A methionine on a short helix is the landmark of this site on the sugar 3,4-ketoisomerase QdtA cupin domain-containing protein from Flavobacteriaceae. Beside it lie strands rich in aliphatic and aromatic side chains, and a 65-residue minibinder lays two helices across both features. All structures here are computed, and every statement about binding rests on a prediction for the interface, with nothing measured.

Target sequence: MASLVHIPGAVFEDERGLLTFFNTFDMSAVKRLYQIAPANTQIIRAWQGHQIEQKWFYCIQGSFLIQTVAIDDFDAPSPKAEIQKHQLSEKEPKVMHLPGGHASGIQATAPNSVLLVFSDVTLDESKADDYRFQVNYWKTEWMVSSQ

Starting binder: SGLSFEEMMRIFQEQEDALLARMNELIAQGPGNEAQRREVLQQMMDVYAAMNRYVAEERARRAAQ

This is the structural model for those sequences.
Amino acid sequence: MASLVHIPGAVFEDERGLLTFFNTFDMSAVKRLYQIAPANTQIIRAWQGHQIEQKWFYCIQGSFLIQTVAIDDFDAPSPKAEIQKHQLSEKEPKVMHLPGGHASGIQATAPNSVLLVFSDVTLDESKADDYRFQVNYWKTEWMVSSQ
Amino acid sequence: SGLSFEEMMRIFQEQEDALLARMNELIAQGPGNEAQRREVLQQMMDVYAAMNRYVAEERARRAAQ
């Protein structure tokens, strides 16, 4: 079973300036890129799962809380499955690789945040492998915004 | 004087939109252009860094009034 992996960014400086790069991110597998730019930090996008589709998340601006659940049975997932929480921030560049067989939920934790999502399947293939669960299916805490 | 805050933010958005489109073009070409994809990702990072610097400078200028 493939594990969720964080791919840290490496930094290099040359005559062009400062570069951040992710050489261990295998971009040859990527077939689709989209972005998520939530209107505010109160929006929670949870839960979306895929049996086959893999995703790579990169926070290019701001910060995000991403929560993941490994899924045992996509037709009736265990509601007591363990939840893992991941922080992505522009200040600590990294790519989070989410293998198939997981569900994920996403919340921006700073205003004006932008998340790039790379996928190894086309949109049509993704739609055939798209599983949605209610936000409260797994009990967890999301970031509470100040009033 | 120069461009307004709203005009500058629009320019940054147009640059990011163009880079996203370029990345999707490279992706549609299939594997074998990973160096070009990495360079476009770096350019996207550079646009966001420039935008963040511009916003910070605008905030500082307004606070000094």

That methionine, target M27, touches binder M23, E34 and R37. The binder's first helix covers target residues V30 to L33 and Q35, while its second runs on past Y58, I60 and L116. Each step makes one or two replacements in the reference, the best design up to that point.

## Step 1: R37W

R37W scores far below the starting design. Binder R37, on the second helix, rests against target M27 and hydrogen bonds to its backbone. With tryptophan, no reliable pose emerges. A rigid indole probably cannot reproduce the reach and bonding geometry of arginine.

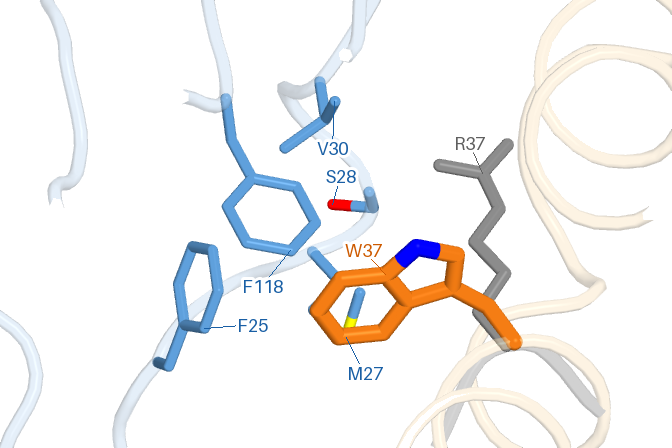
R37W laid onto the earlier pose, with the old side chain gray, the new one orange and target F25, M27, S28, V30 and F118 blue. Here and below, any dashes link polar atoms that lie close in one sampled model; the text goes by what most predictions agree on, which may be fewer bonds.

## Step 2: R38D+M51E

The calculation disfavors R38D+M51E. In the reference, binder R38 hydrogen bonds to the backbone of target F22, N23 and F25, while binder M51 only grazes target Q61. The variant cannot be placed with confidence. Aspartate cannot donate hydrogen bonds to backbone carbonyls, which makes R38D a plausible cause, but neither replacement is tested alone.

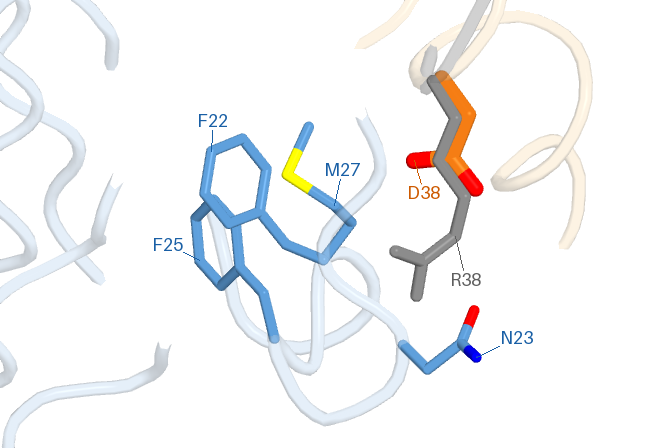
R38D beside target F22, N23, F25 and M27.

## Step 3: Q42V

The Q42V variant is predicted to bind far more weakly. Binder Q42 extends from the second helix to lie against target L19, and with valine the pose becomes uncertain. A short, branched side chain may lack the reach or polarity this spot needs.

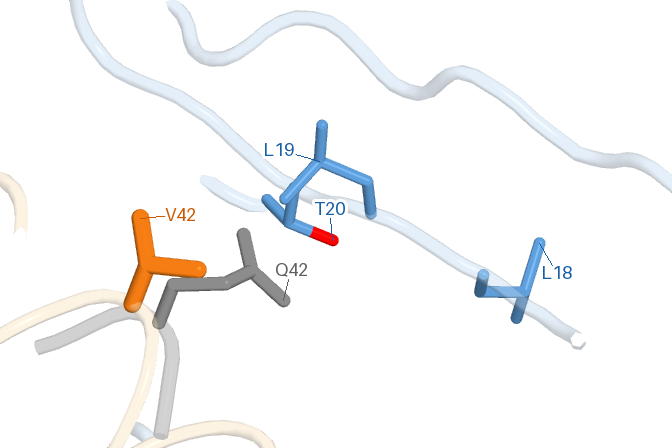
Q42V with target L18, L19 and T20.

## Step 4: Q42S

Q42S is also expected to hurt, though less severely. Again no dependable pose shows what becomes of the contact with target L19. Both serine and valine are shorter than glutamine, so length may matter, with serine's polarity or lack of branching perhaps softening the loss.

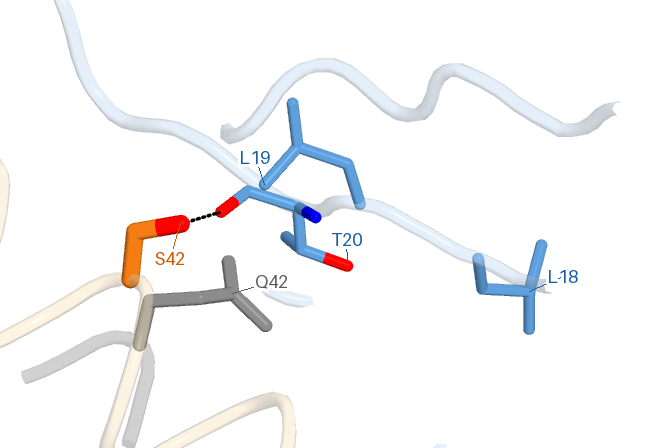
Q42S with target L18, L19 and T20.

## Step 5: M45I

M45I scores far above the starting design and becomes the reference. Binder M45, on the second helix, touches target F22, Y58 and I60, whereas isoleucine keeps only the last two. Added contacts therefore cannot explain the gain. A compact hydrophobic group may fit these strands better, and it has less flexibility to give up than methionine.

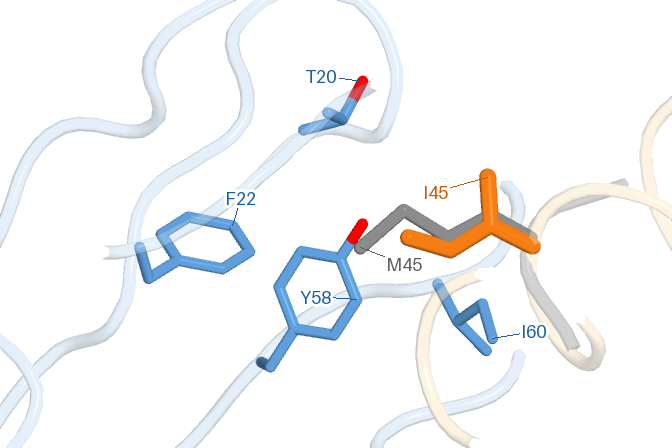
M45I among target T20, F22, Y58 and I60.

## Step 6: L41D

L41D is disfavored by the calculation. In the reference, binder L41 sits against the rings of target F22 and Y58. The variant adopts a different pose, in which aspartate hydrogen bonds to target Q134. The likely reason is the cost of stripping water from a carboxylate to bury it on an aromatic surface.

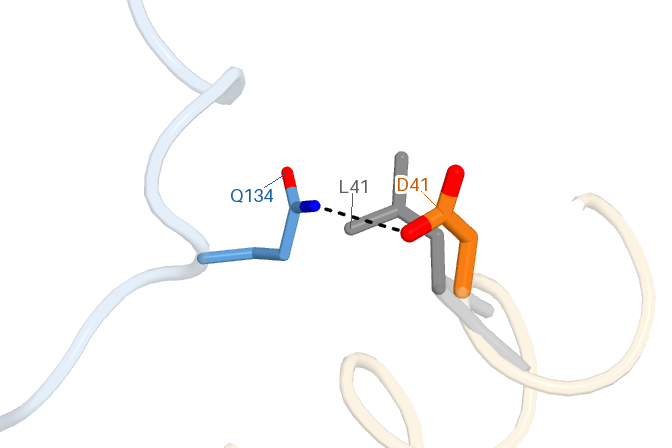
L41D near target Q134, with the old binder laid onto the new pose.

## Step 7: Q42Y+I45Y

Q42Y+I45Y is expected to hurt badly. Beforehand, binder Q42 touches target L19 and bonds to the backbone of T20, while binder I45 meets target Y58 and I60. Afterward the binder sits differently, its Y45 against target Y137 and its Y42 without a lasting partner. Two large rings a turn apart may crowd the original interface, though their separate effects are unknown.

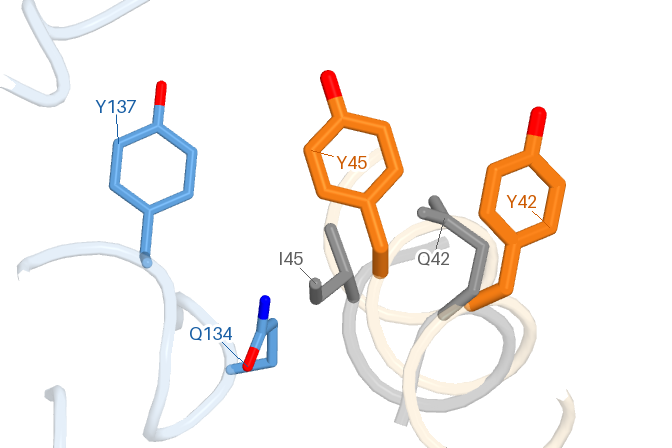
Q42Y+I45Y with target Q134 and Y137, the old binder laid onto the new pose.

## Step 8: E34Q

With E34Q the binder is predicted to bind more tightly, and the replacement is carried forward. Binder E34, early in the second helix, leans on target M27 and S28. Glutamine retains both contacts and adds hydrogen bonds to target D26 and the M27 backbone. The amide supplies a donor that glutamate lacks and removes a negative charge near an aspartate, either of which could help. Nearby, binder P31 reaches target S28, while binder M23 leaves target M27.

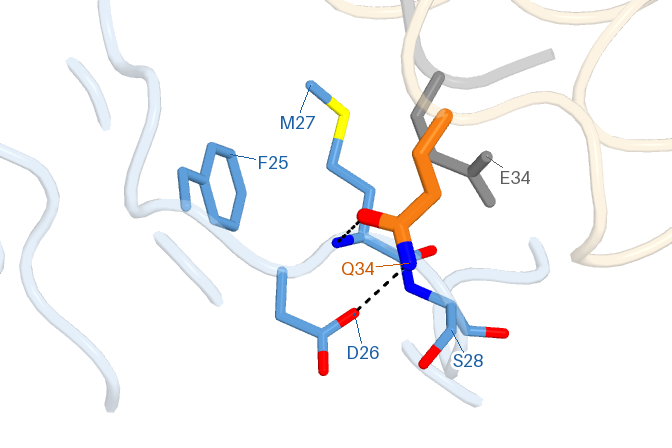
E34Q beside target F25, D26, M27 and S28.

## Step 9: L41F

L41F scores about level with the reference, so leucine stays. Binder L41 here touches only target Y58, while phenylalanine spreads across F22, F25, M27, Y58, L116 and F118. Binder Q42 also gains target F21, but binder I45 loses target I60. The hydrophobic pocket appears to have room for a ring, yet broader contact brings no predicted advantage in this setting.

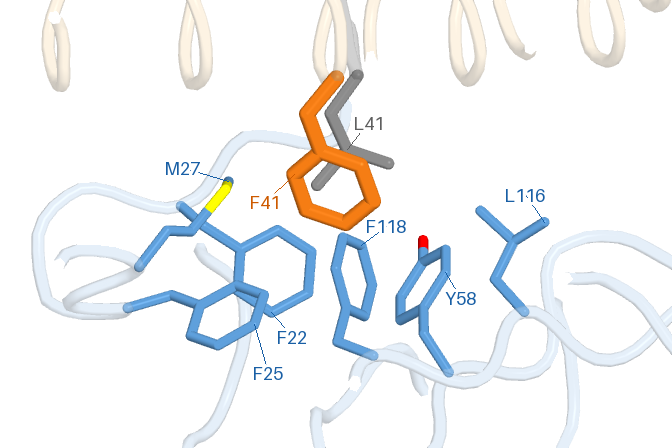
L41F among target F22, F25, M27, Y58, L116 and F118.

## Step 10: D46Y

D46Y scores below the reference. Neither aspartate nor tyrosine at this second-helix position holds a consistent contact with the target, and the one addition is between binder Q42 and target F21. The contacts do not explain the decline.

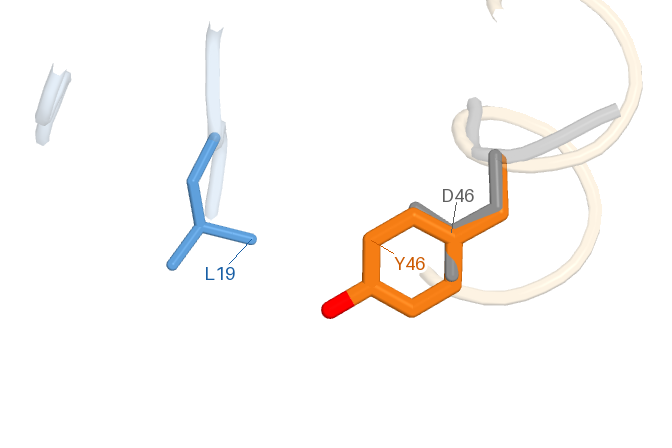
D46Y with target L19.

## Step 11: L20E

The calculation strongly disfavors L20E. Binder L20, on the first helix, lies against target L33 and Q35, and glutamate leaves the complex without a trustworthy pose. As at binder position 41, a charged group seems a poor substitute for a nonpolar one covering a strand.

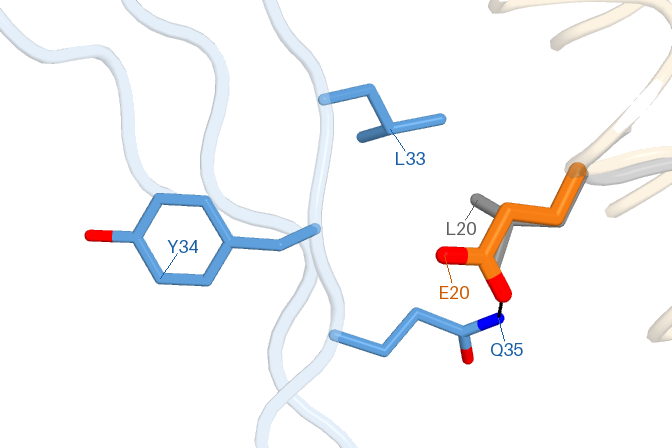
L20E beside target L33, Y34 and Q35.

## Step 12: N52R

N52R is expected to help, and it joins the reference. Binder N52, farther along the second helix, hydrogen bonds to target Q61. Arginine preserves that bond and extends to target E90, lying against this loop residue and forming a salt bridge. Length and complementary charge probably act together here.

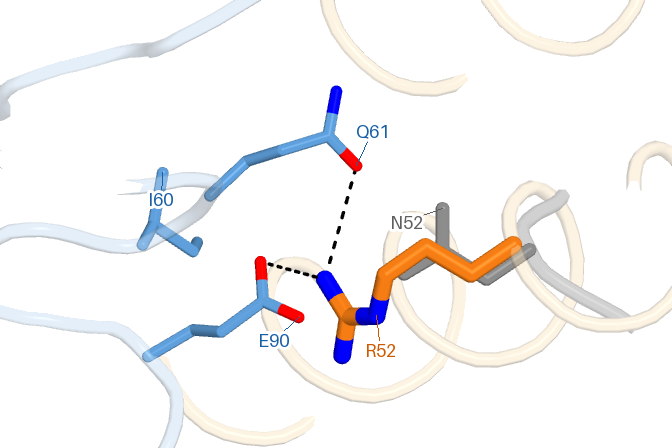
N52R with target I60, Q61 and E90.

## Step 13: L20M+L41F

L20M+L41F is favored by the calculation, and both replacements are kept. At binder position 20, methionine retains target L33 and trades Q35 for Y34. At position 41, phenylalanine retains target Y58 and adds F25, M27, V95, L116 and F118. Binder M23 regains target M27, while binder N24 loses its bond to the target L33 backbone, and binder I27 and I45 part from target R32 and T20, respectively.

L41F alone is neutral in step 9, but that variant lacks R52, and L20M is never tested alone. The gain could come from methionine or from the way the residues fit together.

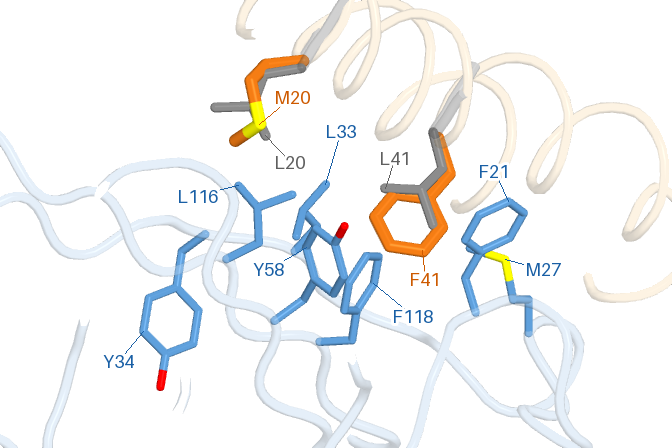
L20M+L41F among target F21, M27, L33, Y34, Y58, L116 and F118.

## Step 14: R37I

The R37I variant is predicted to bind much more weakly. Binder R37 now hydrogen bonds to the backbone of target M27 and V30. Isoleucine still touches M27 but makes neither bond. Among other shifts, binder Q34 loses its own bond to the target M27 backbone, and binder M23 loses contact with that residue. Together with R37W, this suggests that nonpolar contact cannot stand in for arginine's hydrogen bonds.

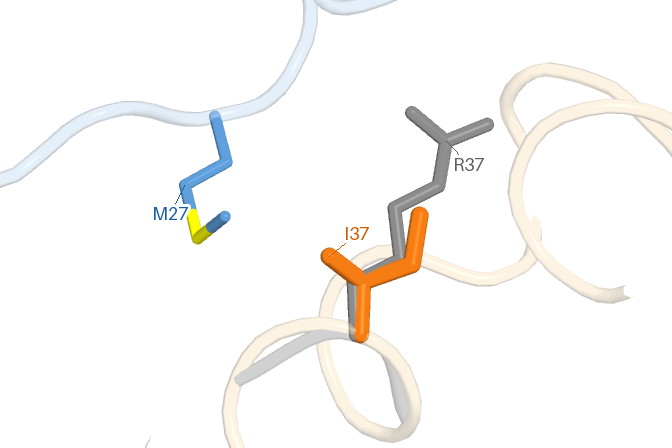
R37I at target M27, with the old binder laid onto the new pose.

## Step 15: M20I

M20I is expected to hurt. Binder M20 lies on target L33 and Y34, whereas isoleucine meets only Q35. Binder I27 recovers target R32, evidently without making up the difference. Since leucine and methionine both reach target L33, branching close to the backbone may be the wrong shape here, although it suits binder position 45.

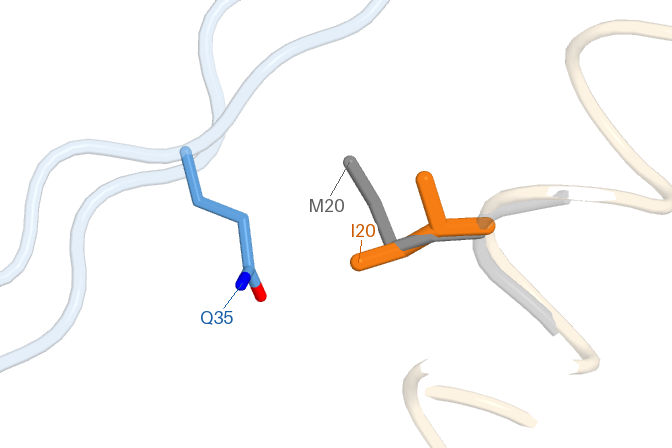
M20I near target Q35, with the old binder laid onto the new pose.

## Step 16: Q34F

Q34F scores far below the reference. Binder Q34 rests on target M27 and hydrogen bonds to its backbone, and the phenylalanine variant has no convincing pose. Glutamate lacks this bond too but still docks, so the ring's bulk or nonpolar character probably adds to the penalty.

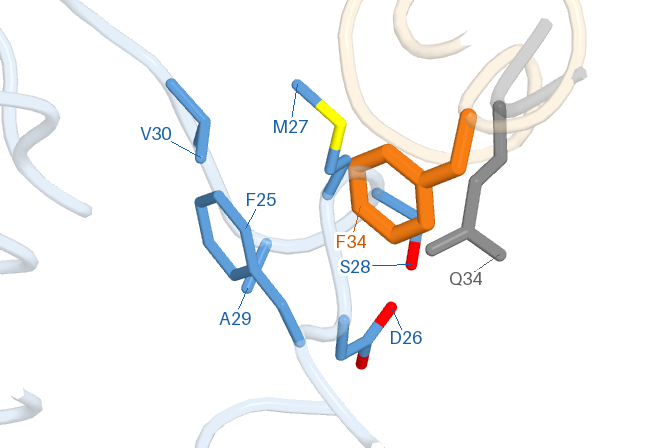
Q34F laid onto the earlier pose, with target F25, D26, M27, S28, A29 and V30.

## The resulting design

The best design overall is that of step 13, carrying L20M+E34Q+L41F+M45I+N52R. It scores far above the start, and its interface is predicted with confidence.

Final binder: SGLSFEEMMRIFQEQEDALMARMNELIAQGPGNQAQRREVFQQMIDVYAAMRRYVAEERARRAAQ

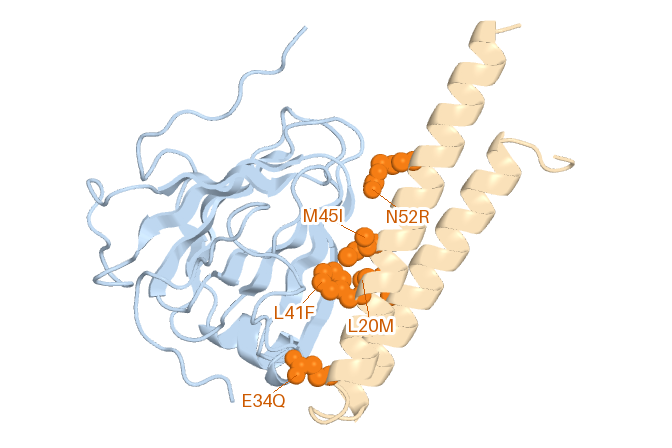
The whole final complex, with the target pale blue, the binder pale orange and side chains that differ from the start as orange spheres.

## What this target wants

The predictions favor a hydrophobic center with polar anchors at either end. Around target M27, the backbone calls for hydrogen bond donors: glutamine at binder position 34, arginine at 37 and, on less direct evidence, arginine at 38. At the other end, arginine at 52 pairs with target E90.

Between these anchors, the calculation prefers isoleucine at binder position 45 against target Y58, and accepts leucine or phenylalanine at 41. Phenylalanine does best alongside methionine at 20, which covers target L33 and Y34. Binder M23, I27, M44 and Y48 complete the contact surface, though no replacement tests them.

The predictions argue against acidic residues at binder positions 20 and 41, hydrophobic substitutes for the donors at 34 and 37, and shortening glutamine at 42. They also disfavor isoleucine at 20, tyrosine at 46, paired acids at 38 and 51, and paired tyrosines at 42 and 45. Side-chain shape and well-placed hydrogen bonds appear to matter more than breadth of contact alone.